Editing a nanobody against a Lactobacillaceae transglycosylase

The target, a Lactobacillaceae transglycosylase or possibly one domain of it: MTSHAATLSVAQQIKNINAPLSAKNKAAKFWIAMHESGGSYTARNGNCYGRYQLLITYLHGNYSAVNQEKVANEYVKGRYGSWIKAKKFWQIHHWY

The starting nanobody: EVQLVESGGGLVQAGGSLRLSCVASGITISDNFVAWYRQPPGNERDWVATIERTFINYADSVKGRFTVSRDNAKNTLYLQMNSLEPEDTATYYCWDFMTRIWGQGTLVTVSS

This is the structural model for those sequences.
Amino acid sequence: MTSHAATLSVAQQIKNINAPLSAKNKAAKFWIAMHESGGSYTARNGNCYGRYQLLITYLHGNYSAVNQEKVANEYVKGRYGSWIKAKKFWQIHHWY
Amino acid sequence: EVQLVESGGGLVQAGGSLRLSCVASGITISDNFVAWYRQPPGNERDWVATIERTFINYADSVKGRFTVSRDNAKNTLYLQMNSLEPEDTATYYCWDFMTRIWGQGTLVTVSS
Repeated sequence: MTSHAATLSVAQQIKNINAPLSAKNKAAKFWIAMHESGGSYTARNGNCYGRYQLLITYLHGNYSAVNQEKVANEYVKGRYGSWIKAKKFWQIHHWY
Repeated sequence: EVQLVESGGGLVQAGGSLRLSCVASGITISDNFVAWYRQPPGNERDWVATIERTFINYADSVKGRFTVSRDNAKNTLYLQMNSLEPEDTATYYCWDFMTRIWGQGTLVTVSS
């Protein structure tokens, strides 16, 4: 069976989005997700939304788990350089 | 239309300095998460530095040598690069997180 007849599952799309991350960066990403939302893609706290509790405007109206994973990677890279660095910041400041 | 335009790149000897500029239109730099990235020849873009309001952060490889700043009246982001090394050779881009817009890049070549 070819992929032309079926779409990739959400889980596979997320795996592909995170594949470039090292094992330590994947672990740090998971750590932040658990501390921000308990892992929930639908968590809401004021203006923050989803698994990584990004400002909802950062998602540009696309609240899917796939987009949350992608945007979280962009946010962390562009602010901290890596998820390991973002976790270190979070451990000191209790936000990121 | 949102545009970011980098300038100031060139050829410089190791130990030298350059100042890069990124002029923005269609967005207001003072309010946004804006960053410098660089792409060494044959490599992926790497993060260099970020400024957001008063938050400023640098990649470890450039700390103490590079300084990011902005001029809100000119809507311009700067990257002051001192003590340049051959490893700093790259095309330098500015990037706005909110719009996901990249500039065209400006080439910096550091000769030994």

The site is mostly helical. It runs from target Thr57, Tyr58 and His60 across Glu74 and Tyr75 to the stretch from Lys77 to Gly81, with Lys85 and Phe89 beyond. The binder's CDR3 meets the Tyr58 end, CDR1 touches Tyr75, and CDR2 and the framework gather around target Gly78 and Arg79. Both chains are numbered sequentially, without an antibody scheme.

All structures here, and all verdicts on binding, come from computation rather than measurement. Every edit is to the binder, and each round is compared with the parent sequence, the best design up to that point.

Round 1 makes Phe97→Leu and Met98→Leu in CDR3, and predicted binding is much weaker. In the parent, Phe97 lies against target Tyr58, Glu74 and Tyr75, while Met98 rests on Tyr58 and hydrogen-bonds through its backbone to target His60. Leucines stay hydrophobic but have less reach, which may matter here. The variant has no reliably modelled placement, and the parent stays.

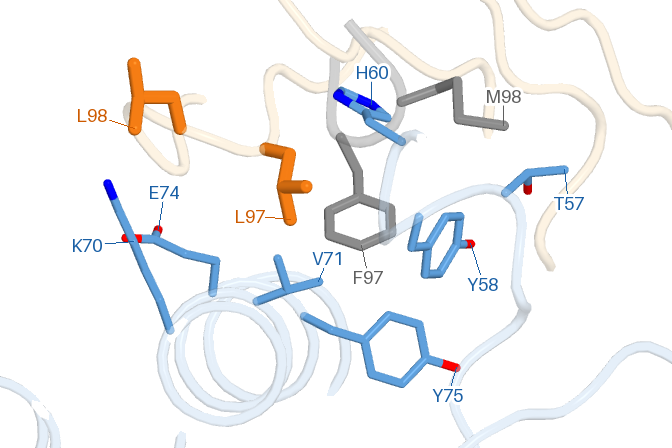
Phe97→Leu and Met98→Leu near target Tyr58, His60, Glu74 and Tyr75, with old side chains gray, new ones orange and target residues blue. Each close-up shows one of several predicted models, with close polar atoms joined by dashes; the text goes by what most predictions agree on, which may be fewer bonds.

Round 2 combines Asp31→Ser and Phe33→Leu in CDR1 with Phe97→Leu and Met98→Leu. It scores above the parent, and all four edits are carried forward. Leu33 keeps the contact with target Tyr75 and adds Arg79, which binder Trp47 stops touching. Leu97 holds target Tyr58 and Tyr75 but gives up Glu74, and Leu98 adds target Thr57 to the contacts methionine made. Position 31 has no lasting contact either way.

The same CDR3 pair fared badly alone, so its effect depends on CDR1. Positions 33 and 97 share target Tyr75, and two leucines may fit there better than a mixed pair, though Ser31 could also contribute.

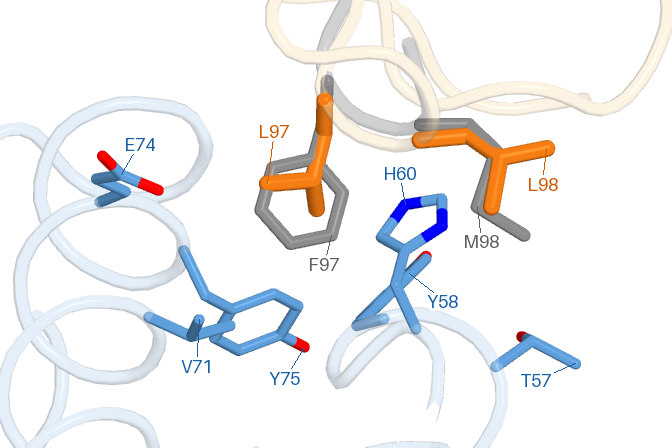
Phe97→Leu and Met98→Leu beside target Thr57, Tyr58, His60 and Tyr75.

Round 3, Glu52→Thr with Phe55→Met in CDR2, is expected to hurt badly and is dropped. Glu52 forms a salt bridge with target Arg79, and Phe55 lies against Arg79 and Tyr80. The variant cannot be placed with confidence, plausibly because the arginine loses both a countercharge and a flat ring to lean on.

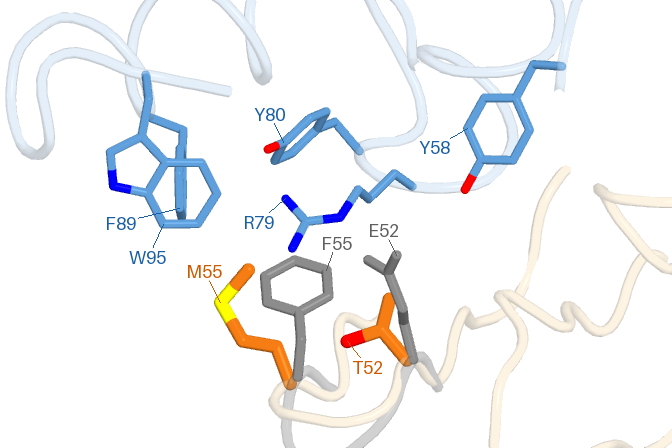
Phe55→Met and Glu52→Thr overlaid on the parent's pose, near target Arg79, Tyr80 and Phe89.

In round 4, Thr50→Val, Asn57→Asp and Arg100→Lys together score far below the parent. Val50 touches target Gly78 and Arg79 but lacks the hydroxyl that bonded to the Gly78 backbone. Asp57 trades a hydrogen bond to the Arg79 backbone for a salt bridge with target Lys85, which binder Asp60 loses. Lys100 still pairs with target Glu74, but drops arginine's bond to the Tyr58 backbone and its contact with Val71. Binder Trp47 gains a bond to the target Lys77 backbone, yet the lost backbone bonds seem to count for more.

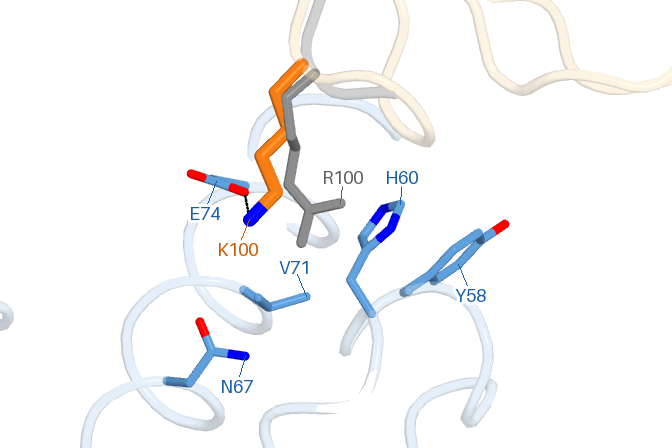
Arg100→Lys among target Tyr58, Val71 and Glu74.

Round 5 brings Thr28→Ile, Asn32→His, Val34→Ile and Leu97→Phe, and predicted binding falls sharply. None of the CDR1 positions has a steady hold on the target, before or after. Phe97 actually touches more than leucine, adding target Val71 and Glu74 to Tyr58 and Tyr75. The contacts do not explain this loss, and the parent stands.

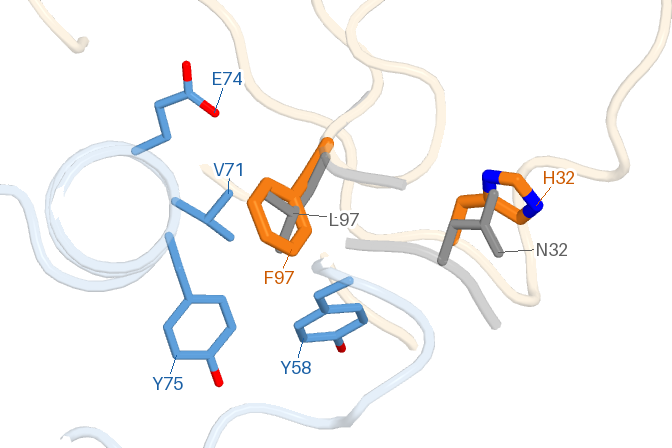
Leu97→Phe and Asn32→His, with target Tyr58, Val71, Glu74 and Tyr75.

Round 6 introduces Ala35→Arg, Glu52→Phe, Phe55→Tyr and Arg100→Phe, a set predicted to destabilize the complex greatly. No dependable pose emerges. Phenylalanines cannot replace the salt bridges to target Arg79 and Glu74, and a long cation replaces an alanine that only grazes target Gly78. With so much changed, the milder tyrosine edit cannot be judged.

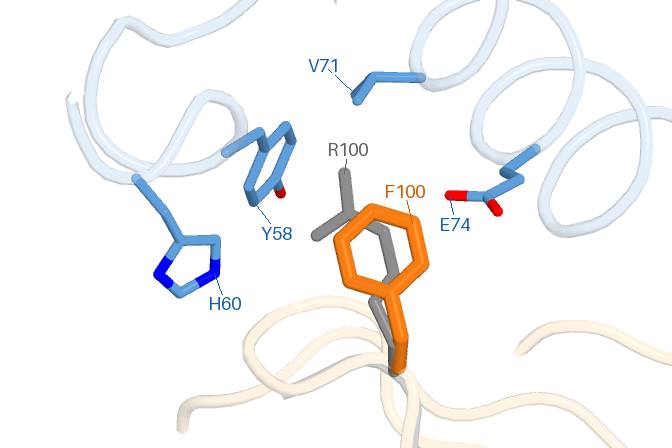
Arg100→Phe set on the parent's pose, beside target Tyr58, Val71 and Glu74.

Round 7 pairs Val34→Ile in CDR1 with Arg53→Gly in CDR2. Predicted binding is stronger, and this becomes the parent sequence. Neither position keeps up any contact with the target, so the gain is presumably indirect. Glycine might ease the CDR2 turn next to binder Glu52, or isoleucine might fill the nanobody's interior better.

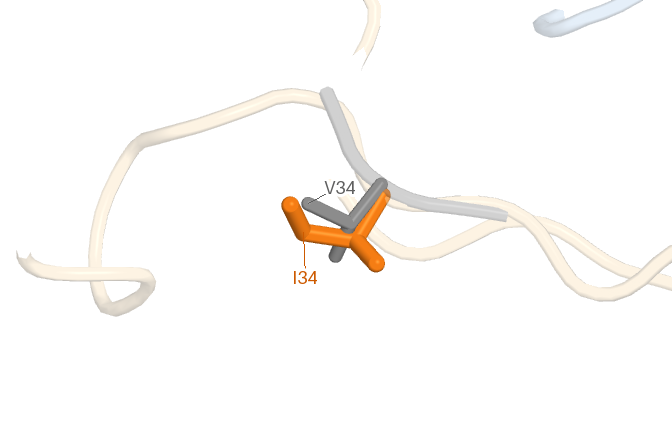
Val34→Ile, with no target residue near enough to draw.

Round 8 tries Glu52→Phe, Phe55→Arg, Leu97→Ala and Arg100→Lys, and scores far below the new parent. Its binding geometry is unresolved, but the chemistry suggests trouble at both ends of the site. Target Arg79 loses its acidic partner and gains a like charge nearby, while alanine is probably too short to span target Tyr58 and Tyr75 as leucine does.

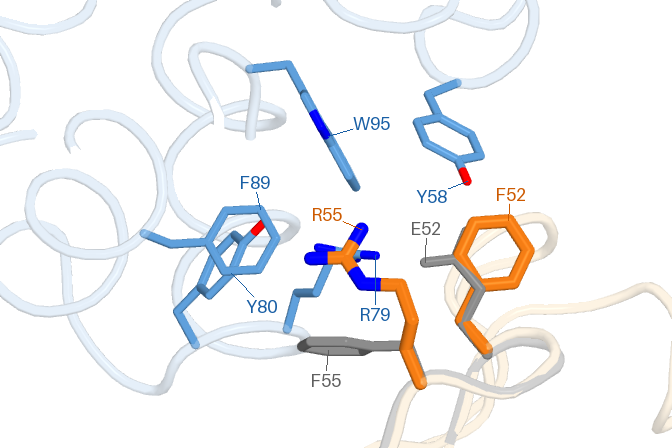
Phe55→Arg and Glu52→Phe superposed on the parent's pose, by target Arg79, Tyr80 and Phe89.

Round 9 makes Phe55→Met, Asn57→Val and Trp95→Asn, which are expected to hurt severely. In the parent, the rings of binder Phe55 and Trp95 cover target Arg79 and Tyr80, and Glu74, respectively. Both rings go, and valine has no amide to bond to the Arg79 backbone. Any of these losses could be why no convincing complex is modelled.

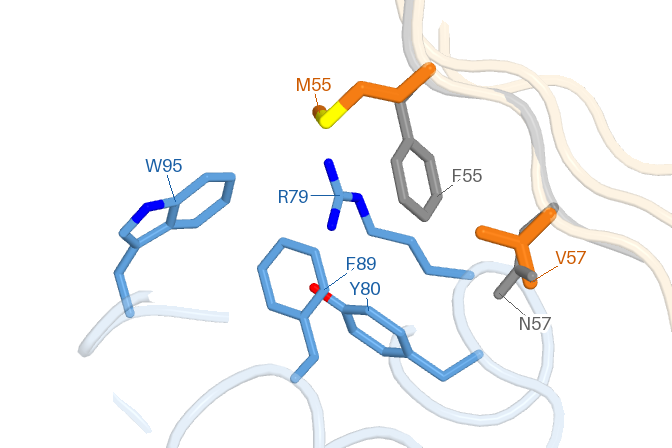
Phe55→Met and Asn57→Val on the parent's pose, near target Arg79, Tyr80 and Phe89.

With Leu33→Phe, Leu98→Pro and Arg100→Lys in round 10, predicted binding is far weaker and the pose uncertain. Proline has no backbone NH and restricts the loop just where Leu98 bonds to target His60. Lysine offers fewer hydrogen-bond donors than the arginine that links target Tyr58 and Glu74. The edits also restore the Phe33 and Leu97 combination of round 1.

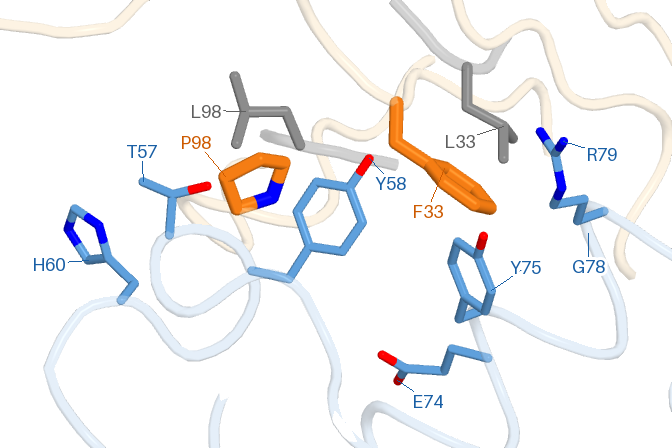
Leu33→Phe and Leu98→Pro, with target Tyr58, His60, Tyr75 and Arg79.

Round 11, Leu33→Met with Leu98→Val, scores well below the parent, by a large margin. The leucines sit against target Tyr75 and Arg79, and Thr57 and Tyr58, respectively. Both replacements are hydrophobic, yet the variant finds no trustworthy placement, which suggests that shape matters at one or both positions.

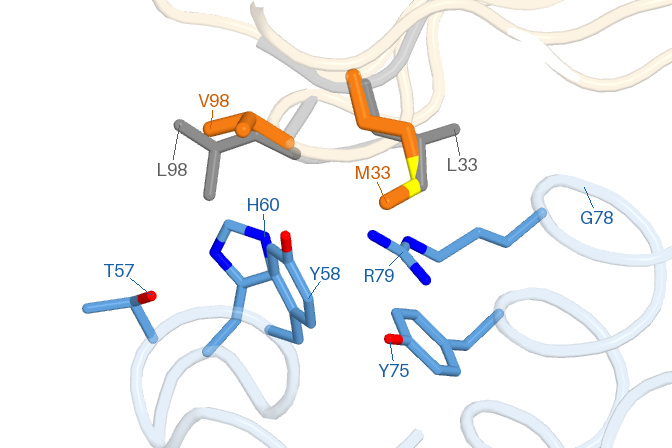
Leu33→Met and Leu98→Val laid over the parent's pose, near target Thr57, Tyr58, Tyr75 and Arg79.

Round 12 combines Glu52→Gln, Phe55→Gln, Leu97→Phe and Arg100→His, and is predicted to destabilize the complex heavily. Gln52 keeps glutamate's size without its charge, and histidine is short and mostly neutral, so the salt bridges to target Arg79 and Glu74 are probably both forfeited. The ring against target Tyr80 goes too. No new contacts can be read with confidence.

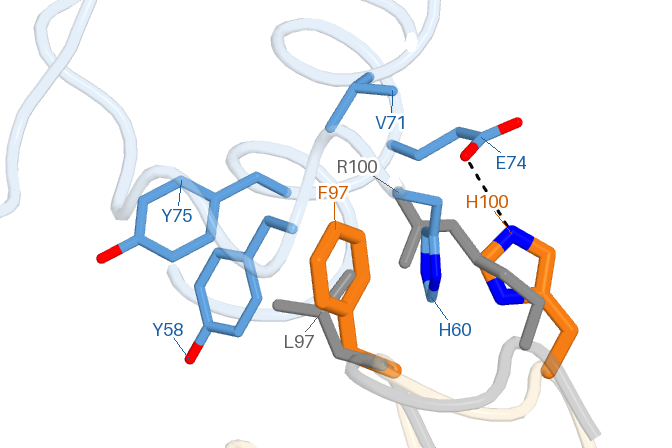
Leu97→Phe and Arg100→His beside target Tyr58, Val71, Glu74 and Tyr75.

In round 13, Leu33→Phe, Ala35→Val and Phe55→Leu leave predicted binding much weaker, with no settled pose. The first two add bulk near target Tyr75 and Gly78, and the third takes the aromatic face away from target Arg79 and Tyr80. Crowding or lost stacking could each be responsible.

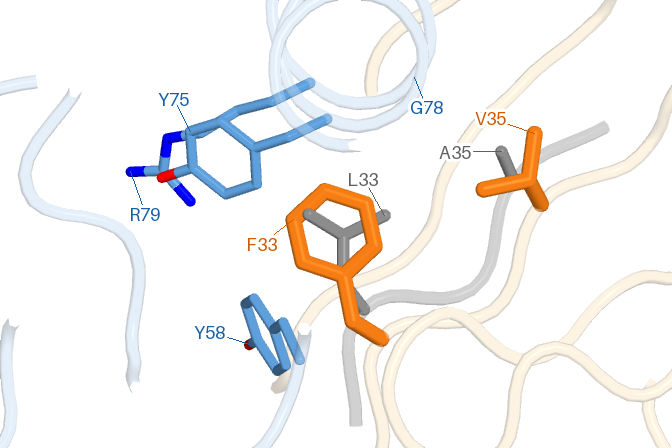
Leu33→Phe and Ala35→Val near target Tyr75, Gly78 and Arg79.

Round 14 pairs Leu33→Val with Leu98→Pro and is expected to hurt considerably. Valine may fall short of target Tyr75 and Arg79, and proline may disturb the backbone bond to target His60. Both are inferences from the parent, since the variant's own pose is unreliable.

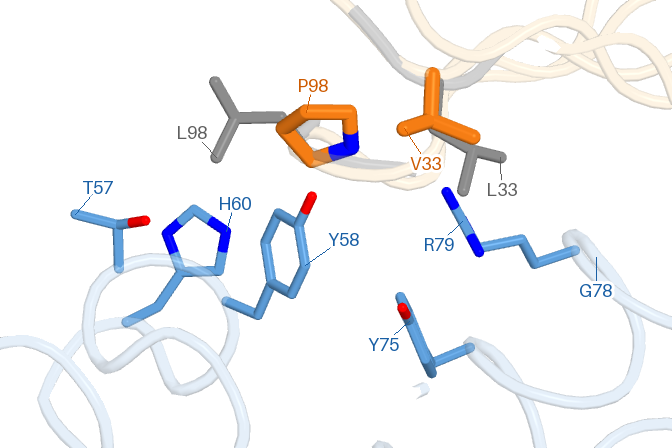
Leu98→Pro and Leu33→Val placed on the parent's pose, with target Tyr58, His60, Tyr75 and Arg79.

Round 15 makes Leu33→Phe and Leu98→Lys, and the pair scores far below the parent. Lysine puts a charge where leucine lies on target Thr57 and Tyr58, and no clear docking results. Every variant with Phe33 alongside Leu97 has fared badly, though always with other edits present.

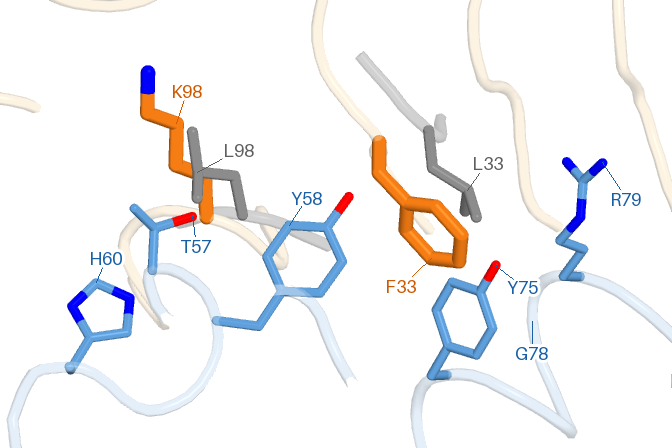
Leu33→Phe and Leu98→Lys near target Thr57, Tyr58, Tyr75 and Arg79.

Round 16 introduces Asn32→His, Thr54→Asp and Ile56→Leu. Together they are predicted to stabilize the complex, and all are kept. Neither the old nor the new residues engage the target steadily, so contacts give no explanation. Positions 54 and 56 flank binder Phe55 and might help position it. His32 and Ile34 have now both appeared in improved designs, which shifts suspicion for round 5 toward Ile28 or Phe97.

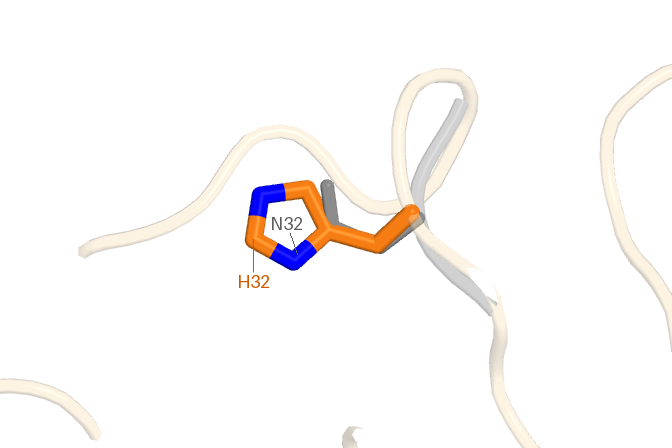
Asn32→His, with no target residue within drawing range.

Round 17, Thr50→Lys with Asn57→Asp, gives far weaker predicted binding and is not retained. Thr50 and Asn57 hydrogen-bond to the backbone of target Gly78 and Arg79. Lysine is probably too long for that close approach, and aspartate cannot donate a hydrogen bond as the amide can. The variant has no credible pose. As in round 4, both positions change at once, so they cannot be separated.

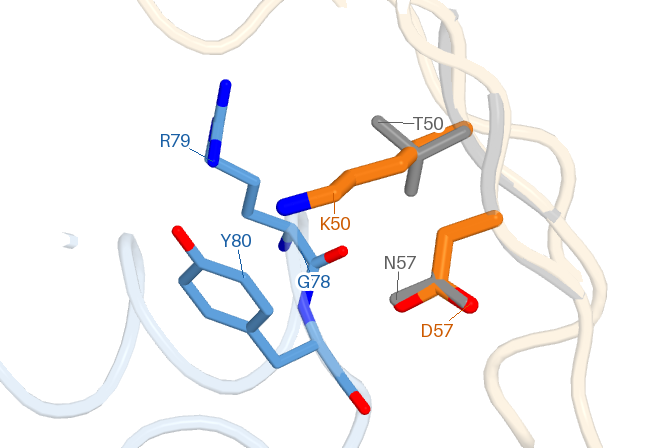
Thr50→Lys and Asn57→Asp overlaid on the parent's pose, by target Gly78, Arg79 and Tyr80.

The best design is that of round 16, which scores far above the start and has a confidently modelled interface. It carries Asp31→Ser, Asn32→His, Phe33→Leu, Val34→Ile, Arg53→Gly, Thr54→Asp, Ile56→Leu, Phe97→Leu and Met98→Leu.

Its sequence: EVQLVESGGGLVQAGGSLRLSCVASGITISSHLIAWYRQPPGNERDWVATIEGDFLNYADSVKGRFTVSRDNAKNTLYLQMNSLEPEDTATYYCWDLLTRIWGQGTLVTVSS

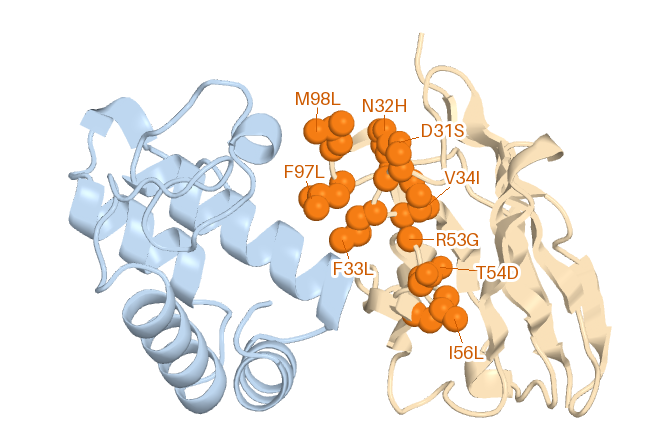
The whole final complex, with the target pale blue, the binder pale orange and side chains that differ from the start as orange spheres.

The predictions favor a binder that surrounds target Arg79, with an acid at 52, an aromatic ring at 55 that also reaches target Tyr80 and Phe89, and small hydrogen-bonding side chains at 50 and 57 for the target backbone. Framework Tyr37 and Trp47 cover the stretch beginning at target Lys77, and binder Asp60 pairs with target Lys85. At the other end, they favor leucines together at 33, 97 and 98 against target Tyr75 and Tyr58, with Trp95 on target Glu74 and Arg100 linking Glu74 to the Tyr58 backbone.

They disfavor designs that remove these salt bridges or backbone bonds, add bulk at 35, replace the ring at 55, or reshape the leucines, although these changes always came in groups. Once the leucines are in place, the predicted gains come from loop positions next to the contact residues, with the contact residues themselves left alone.